Designing an antibody against a nuclear transport factor 2 family protein

The surface this antibody Fv covers on its target, a nuclear transport factor 2 family protein, is made mostly of helices and loops, with charged side chains among nonpolar and polar ones. All structures here are computed, and whether a change raises or lowers binding is a prediction that no experiment has checked.

Target sequence: MSKELELAKYYFDLSNTSDFTAIATLFDEKSTFCTRNLDYFIGVKNIMSMQKAHHGSYQKLHWEVTTVEEVKSGVIRFEFDFSGLNKVNELIQFSGIEYVVIRDGIIRHIDIRSA

Starting design: VH: EVKLHQSGAELVNPGASVKISCKAPGYTSTGYFTEWVKQRPGHGLEWIGEIDLEDGETNYNEKFKDKATFTADTSSNTAYMQLSSLTSDDSAVYYCAKQPFRYWGQGTTVTVSS VL: DIELTQSPSSMYASLGERVTITCKASQDIRRPLNWFQQKPGKSPKTLIYHGLILKDGVPSRFSGSGSGQDYSLIISSLEFEDMGIYYCLQFRSPPHTFGGGTKLELK

Modelled complex:
């Protein structure tokens, strides 16, 4: 298993435990993040603020990875099923595709699409 | 390889203060903490604390909160650590590190004369 | 504070030997742990970060393993240049803490 594939899988594990301290160490100020709603974030501080707000809008959440593949060197594609119970007790579910782009041990970009 | 550049060795009198700099190359990330570490023979390595160069956020090891003060100059990508009221126990090599602890400075030796 | 206990504190090994150095944490770290090498009079050089990930430019004979509280640094075939002191370091929670070091010497 490549370093990049291992790092990307680690990121998903951290997301599922809302481990923001460890997540923050995987990004830098040049990292970018595009959500499935096309909201675009630049830099680890902004990415972490967005992630904390997103996870904080749920009572429970989980990304179930169904497929993972390094499709190019340092480019990892995940297919997942998301489920989350929001603060007003609505169940939010969708399937998605997430690309995690890694260079030099840093997540350079995350790109999420609805399946 | 990223190289962090620290200021040179200091020989100082007890009771004085010193200020150590740690400069990262301009292409290096500024959006993460700069870590400060003390190393003495026989005492191992100790984390002093950290500063975020972008917003000045600091976290200090409780053992060093009255000894060390962190500042930063974001425009020059430089972090500073001031050590105050120096005693012989402060004689050590001091390192900076970033991302976290992936890149290290060359070290700054501080010698407090007895 | 999270304590890191390295074993052994020192060891002798022969060229070509497989070397394993261990680091046990007092609490579950869940991977924010680095391994670094330090030679006399030199600055630290990080080898492995997040417990398992080899830093770019580090020879492939180095690897990390472990999870939770138990981590290992492995040198698959010892070379002369590998002599020095090896440390683990956790950055799971402040204060960040270091292992006591493992001195690796040629037999």
């Amino acid at each position: 298993m490549s370093k990049e594939l291992e790092l990307a899988k680690y990121y998903f594990d951290l997301s599922n435990t809302s481990d923001f301290t460890a997540i923050a160490t995987l990004f830098d100020e040049k990292s970018t993040f595009c959500t499935r709603n096309l909201d675009y974030f630049i830099g680890v501080k902004n990415i972490m603020s967005m992630q904390k707000a997103h996870h904080g809008s749920y009572q429970k959440l989980h990304w179930e990875v169904t497929t993972v593949e390094e499709v190019k060197s340092g480019v990892i594609r995940f297919e997942f099923d998301f489920s989350g119970l929001n603060k007003v007790n609505e169940l939010i579910q969708f399937s998605g595709i997430e690309y995690v782009v890694i260079r030099d041990g840093i997540i350079r970009h995350i790109d999420i699409r609805s399946a | 390889e990223v190289k962090l550049h620290q200021s040179g060795a200091e020989l100082v009198n007890p009771g004085a203060s010193v200020k150590i700099s740690c400069k990262a190359p301009g292409y290096t990330s500024t959006g993460y903490f700069t870590e400060w570490v003390k190393q003495r023979p026989g005492h191992g390595l100790e984390w002093i604390g950290e500063i975020d160069l972008e917003d000045g956020e600091t976290n200090y090891n409780e053992k060093f909160k009255d000894k060390a003060t962190f500042t930063a100059d974001t425009s020059s990508n430089t972090a500073y650590m001031q050590l105050s009221s120096l005693t012989s126990d402060d004689s050590a090599v001091y390192y900076c590190a970033k991302q976290p602890f992936r890149y290290w400075g060359q070290g700054t030796t501080v010698t407090v004369s007895s | 504070d999270i304590e890191l206990t390295q074993s052994p504190s020192s060891m002798y090994a022969s060229l070509g030997e497989r070397v394993t150095i261990t680091c046990k944490a007092s609490q579950d770290i869940r991977r924010p742990l680095n391994w670094f090498q330090q030679k006399p009079g030199k600055s630290p050089k990080t080898l492995i970060y997040h417990g398992l990930i080899l830093k770019d430019g580090v020879p492939s004979r180095f690897s990390g393993s472990g999870s939770g509280q138990d981590y290992s640094l492995i040198i698959s075939s010892l070379e002369f240049e590998d002599m020095g002191i090896y440390y683990c370091l956790q950055f799971r929670s402040p204060p960040h803490t270091f292992g006591g070091g493992t001195k690796l010497e040629l037999k």

HC and LC mark the antibody's heavy and light chains, each numbered sequentially, and residues without either label belong to the target. At the start, HC loops meet Thr25, Asp28, Glu29 and Lys45, while LC loops cover a patch running from Lys3 to Leu26. Each candidate is made from, and compared with, the baseline, the best design so far.

1. What does LC Asp56Arg, a charge reversal in CDR-L2, do? Result: The predicted effect is strongly negative. The aspartate forms a salt bridge with Lys3, although it also lies near the like charge of Asp104. With arginine, the antibody cannot be placed reliably on the target. Pairing with Lys3 probably matters more than relieving repulsion from Asp104.

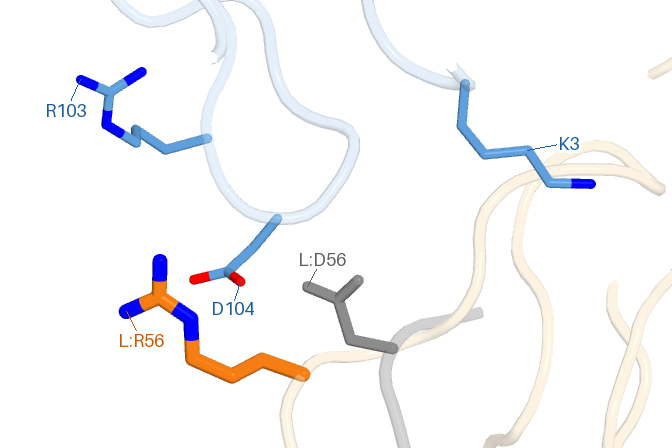
LC Asp56Arg near Lys3, Arg103 and Asp104, with the old side chain gray, the new one orange and target residues blue. Only one of the repeated predictions is pictured each time, with dashes for its possible hydrogen bonds; the text counts only contacts that most of the models share.

2. How does HC Ser29Asp, in CDR-H1, fare? Result: It has a large negative predicted effect. Serine rests against Asp28 and hydrogen-bonds to Glu29, whereas the aspartate candidate has no dependable binding geometry. A carboxylate is likely to be repelled by these acidic neighbours.

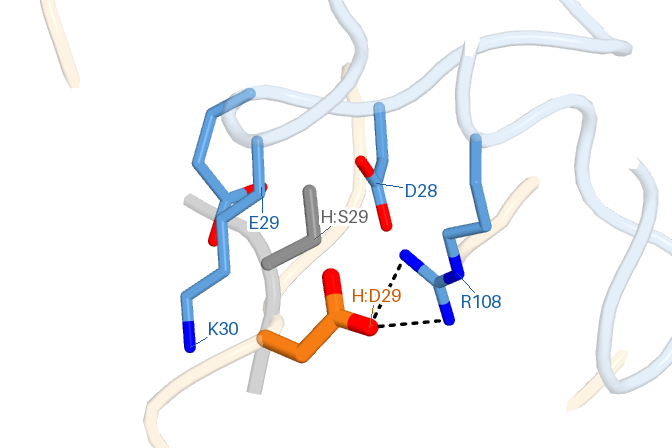
HC Ser29Asp beside Asp28, Glu29, Lys30 and Arg108.

3. What follows from LC Pro32Val, in CDR-L1? Result: The predicted effect is positive, and this candidate becomes the baseline. Proline only grazes Tyr10 and Ala22. Valine settles against Ala22, and nearby LC Arg30 gains a hydrogen bond to Thr17. A small branched side chain seems to suit the alanine's methyl group, and removing the proline ring may also let the loop adjust.

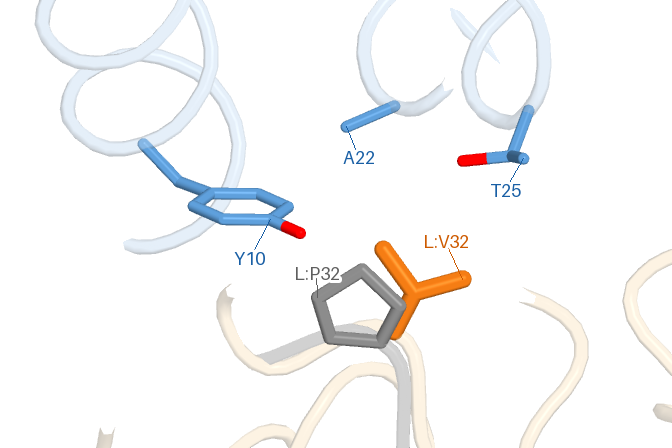
LC Pro32Val with Tyr10, Ala22 and Thr25.

4. What happens when LC His50Phe exchanges one ring for another in CDR-L2? Result: The prediction is sharply negative. Histidine lies against Tyr10 and Leu26 and hydrogen-bonds to Thr25. Phenylalanine leaves the modelled complex uncertain, perhaps because its larger ring offers no nitrogen to the threonine hydroxyl.

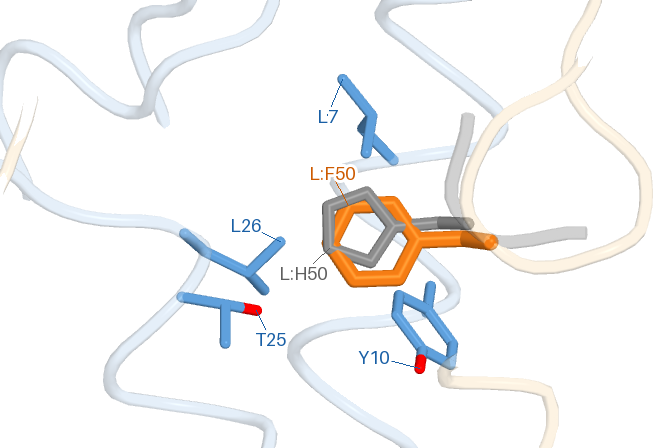
LC His50Phe among Leu7, Tyr10, Thr25 and Leu26.

5. How does LC Arg30Lys, in CDR-L1, compare with the baseline? Result: Its predicted effect is negative. Lysine keeps the backbone hydrogen bond with Tyr10 but loses arginine's hydrogen bond to Thr17 and salt bridge with Asp19. A new backbone hydrogen bond between LC Leu54 and Lys3 does not compensate. Charge alone appears insufficient without arginine's reach and its broad guanidinium group.

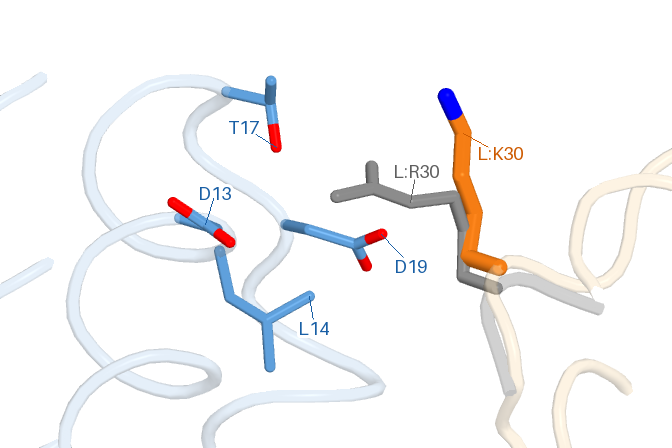
LC Arg30Lys facing Asp13, Leu14, Thr17 and Asp19.

6. What comes of shortening a CDR-L2 side chain with LC Leu52Ala? Result: The effect is predicted to be positive, so the change joins LC Pro32Val in the baseline. Leucine and alanine alike make only marginal contact with Glu6. Elsewhere, HC Gly31 recovers a backbone hydrogen bond to Glu29 seen in the starting design. The local contacts do not explain the gain.

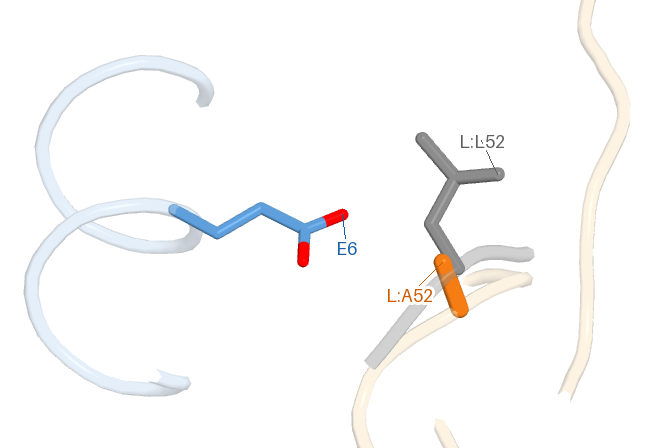
LC Leu52Ala next to Glu6.

7. What is the effect of LC Arg30Met? Result: It is predicted to be strongly negative. In this baseline, arginine forms salt bridges with Asp13 and Asp19 and hydrogen-bonds to Thr17. Methionine retains only the backbone bond with Tyr10. The HC Gly31 bond to Glu29 and the LC Ile53 contact with Glu6 also disappear. A long but uncharged side chain seems poorly matched to this acidic patch.

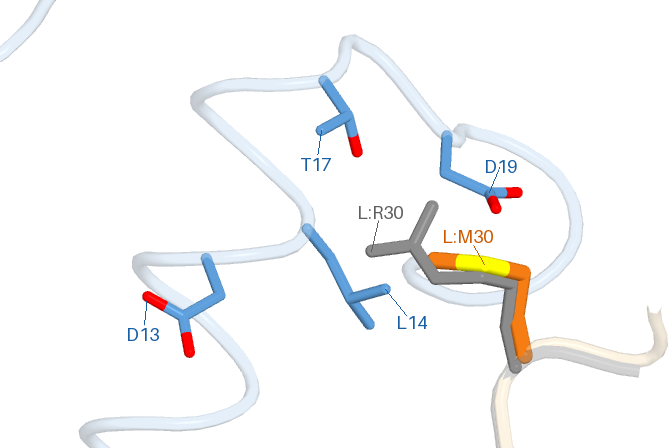
LC Arg30Met with Asp13, Leu14, Thr17 and Asp19.

8. How does the framework change LC Tyr49Lys turn out? Result: The predicted effect is about neutral, and the baseline stays. Tyrosine leans on Gly105, while lysine merely brushes Asp104, Gly105 and Ile106, forming no salt bridge. Meanwhile Lys45 trades HC Glu57 for HC Glu54 as a partner. The aromatic contact appears to contribute little.

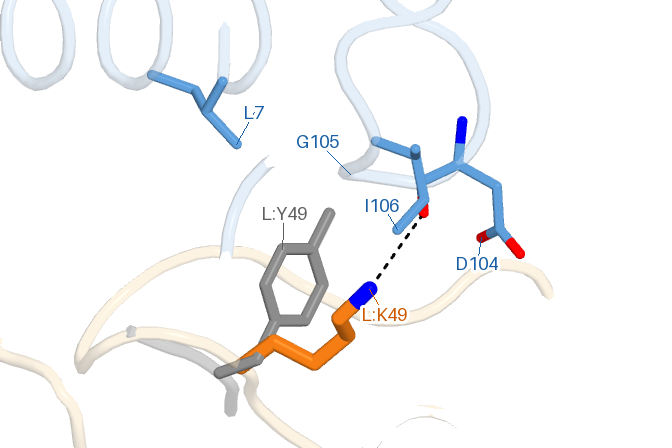
LC Tyr49Lys near Leu7, Asp104, Gly105 and Ile106.

9. What does LC His50Arg bring? Result: A large negative effect is predicted. Histidine nestles among Tyr10, Thr25 and Leu26, hydrogen-bonded to the threonine, and with arginine no trustworthy arrangement emerges. Arginine can donate hydrogen bonds, but it is long and charged. Together with the phenylalanine result, this suggests a site suited to a compact, polar ring.

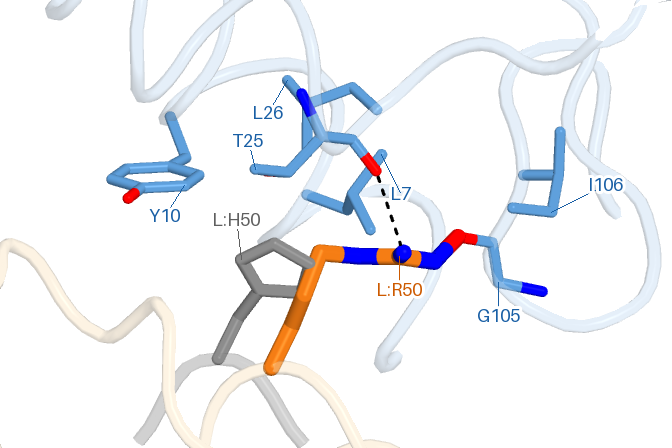
LC His50Arg among Leu7, Tyr10, Thr25, Leu26, Gly105 and Ile106.

10. Where does LC Arg31Leu, in CDR-L1, leave the design? Result: The predicted effect is negative. Leucine still lies against Tyr10, as arginine does, but the salt bridge with Glu6 is gone, and LC Ile53 loses its contact with that glutamate too. The charge pair probably adds something that nonpolar contact cannot replace.

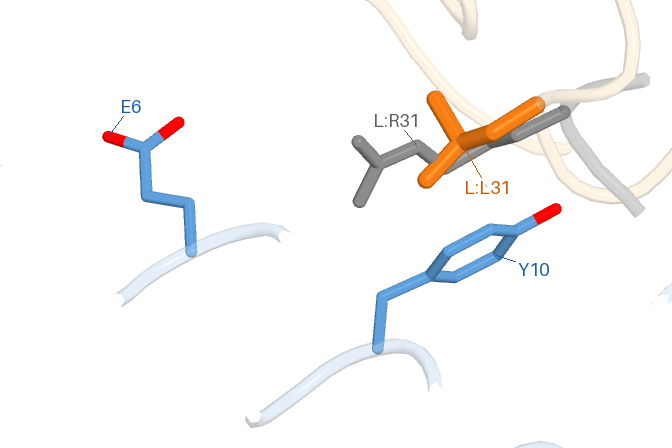
LC Arg31Leu beside Glu6 and Tyr10.

11. What does the extra carbon of LC Val32Ile do? Result: The prediction is negative. Either side chain sits against Ala22, but with isoleucine the salt bridges from LC Arg30 to Asp13 and from HC Glu57 to Lys45 are lost. The added bulk may shift the antibody, making valine a better fit than either isoleucine or proline.

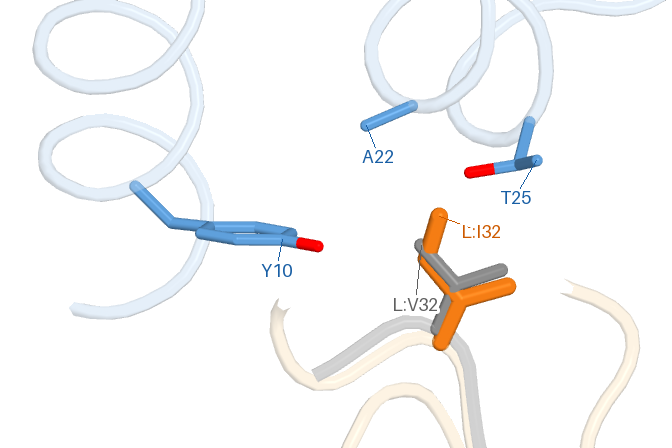
LC Val32Ile with Tyr10, Ala22 and Thr25.

12. How does LC Tyr49Ile fare? Result: Predicted binding is essentially unchanged, and tyrosine is kept. Isoleucine only skims Gly105, where tyrosine makes fuller contact. As with lysine, loosening this contact seems to cost little.

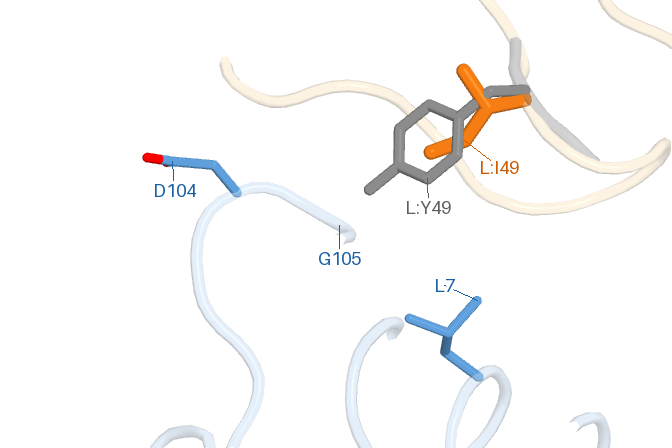
LC Tyr49Ile near Leu7, Asp104 and Gly105.

13. What follows from LC Arg30Asp? Result: The predicted effect is negative by a wide margin. Arginine engages Asp13, Thr17 and Asp19 alongside its backbone bond with Tyr10, whereas the aspartate candidate has no well-defined placement. A short acid presumably cannot span this patch and is repelled by the target's aspartates.

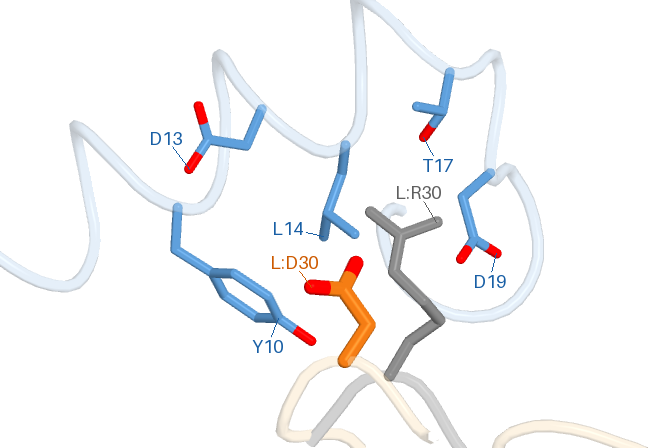
LC Arg30Asp facing Tyr10, Asp13, Leu14, Thr17 and Asp19.

14. What happens with LC Phe91Pro, in CDR-L3? Result: The computed effect is strongly negative. Phenylalanine presses against Thr25, and with proline the complex cannot be modelled with confidence. Proline both removes the aromatic surface and constrains the backbone, so lost contact, altered loop shape or both could be responsible.

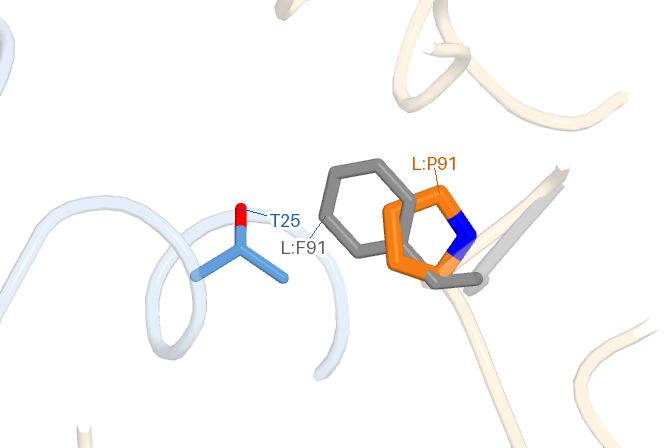
LC Phe91Pro next to Thr25.

15. What does LC Lys55Gln, in CDR-L2, do? Result: The predicted effect is strongly positive, and the change enters the baseline. The binder's lysine just reaches Lys3, while glutamine has no persistent target contact. LC Arg30 gains contact with Leu14, and LC Ile53 loses contact with Leu7. Removing a positive charge near Lys3 may ease repulsion, though these small contact shifts do not account for so large a gain.

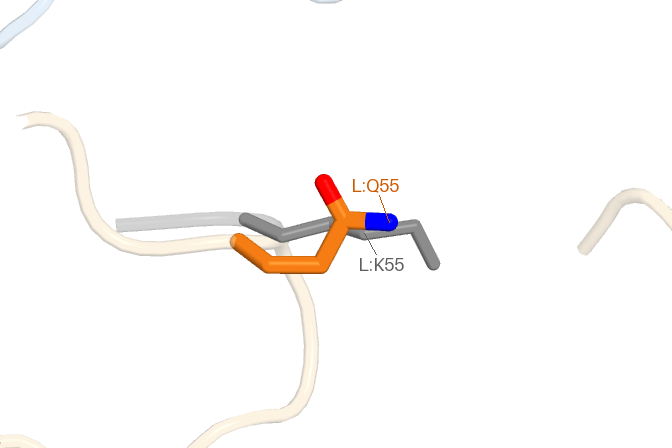
LC Lys55Gln, with no target residue near enough to be drawn.

16. How does the neighbouring change LC Leu54Met compare? Result: It is roughly neutral in the prediction and is not carried forward. Leucine hardly meets Lys3, whereas methionine makes a backbone hydrogen bond with it. LC Ile53 also shifts its contact from Glu6 to Leu7. An added hydrogen bond need not improve the interface as a whole.

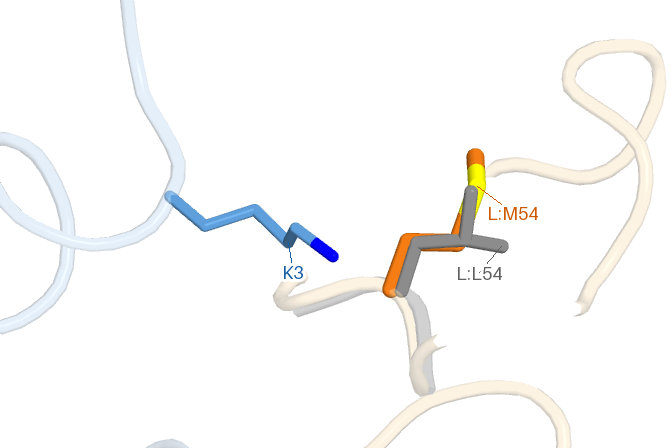
LC Leu54Met beside Lys3.

17. What comes of LC Arg30Trp? Result: The predicted effect is large and negative. Tryptophan preserves the backbone bond with Tyr10 and the contact with Leu14, but it lies against Thr17 without arginine's hydrogen bond and cannot form the salt bridge with Asp19. HC Thr30 also loses a hydrogen bond to Glu29. Bulk appears to be no substitute for arginine's polar interactions.

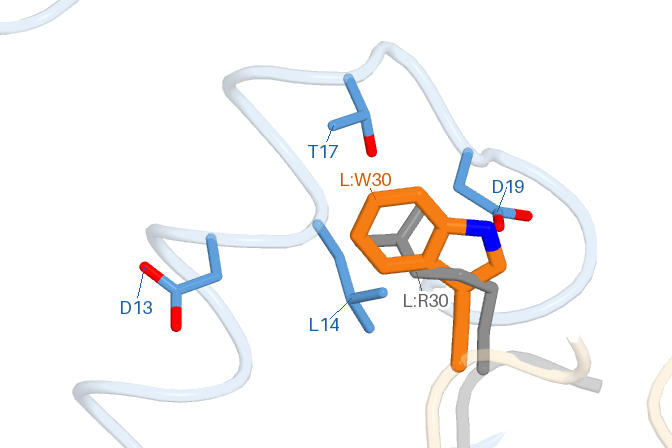
LC Arg30Trp with Asp13, Leu14, Thr17 and Asp19.

18. What is the effect of HC Tyr32Thr, in CDR-H1? Result: The prediction is about level with the baseline, which stands. Tyrosine, beside Ala24 and Thr25 at the start, now rests on Val44 and Lys45. Threonine gives this up for a faint touch on Glu29, while LC Ile53 regains Leu7. The ring seems dispensable, or its loss is offset elsewhere.

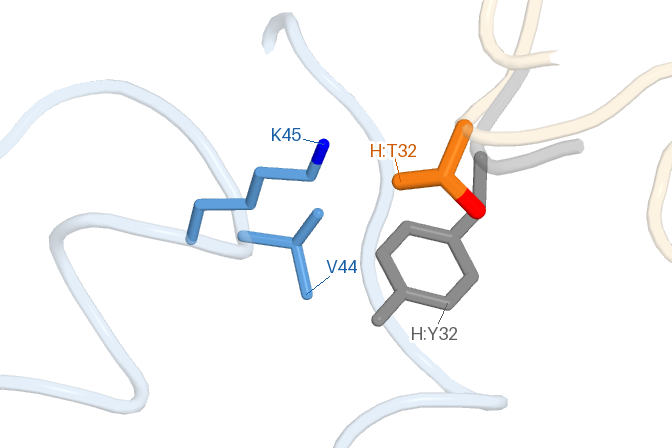
HC Tyr32Thr near Val44 and Lys45.

The best design overall carries LC Pro32Val + Leu52Ala + Lys55Gln. Their combined predicted effect relative to the start is strongly positive, and the interface is modelled with confidence.

Final design: VH: EVKLHQSGAELVNPGASVKISCKAPGYTSTGYFTEWVKQRPGHGLEWIGEIDLEDGETNYNEKFKDKATFTADTSSNTAYMQLSSLTSDDSAVYYCAKQPFRYWGQGTTVTVSS VL: DIELTQSPSSMYASLGERVTITCKASQDIRRVLNWFQQKPGKSPKTLIYHGAILQDGVPSRFSGSGSGQDYSLIISSLEFEDMGIYYCLQFRSPPHTFGGGTKLELK

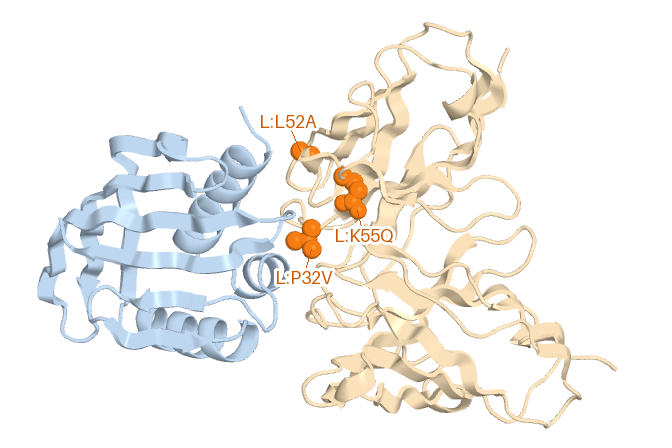
The whole final complex, with the target pale blue, the binder pale orange and the side chains that differ from the start as orange spheres.

Against this target, the predictions favor matched charges around a close-fitting centre. That means arginine at LC 30 for Thr17 and Asp19, arginine at LC 31 for Glu6, and aspartate at LC 56 for Lys3. Around Tyr10, Ala22, Thr25 and Leu26, they favor histidine at LC 50, valine at LC 32 and phenylalanine at LC 91. At the margin, a small alanine at LC 52 and a neutral glutamine at LC 55 are preferred, while LC 49, LC 54 and HC 32 tolerate the replacements tried. HC Ser29, Thr30 and Gly31 hydrogen-bond to Glu29, and HC Asp52, Asp55 and Glu57 pair with Lys45, though of these only the serine is probed by a change.

The predictions argue against an acid at HC 29 or LC 30, a positive charge near Lys3 at LC 55 or 56, larger side chains at LC 32 or 50, proline at LC 91, and trading either CDR-L1 arginine for nonpolar contact.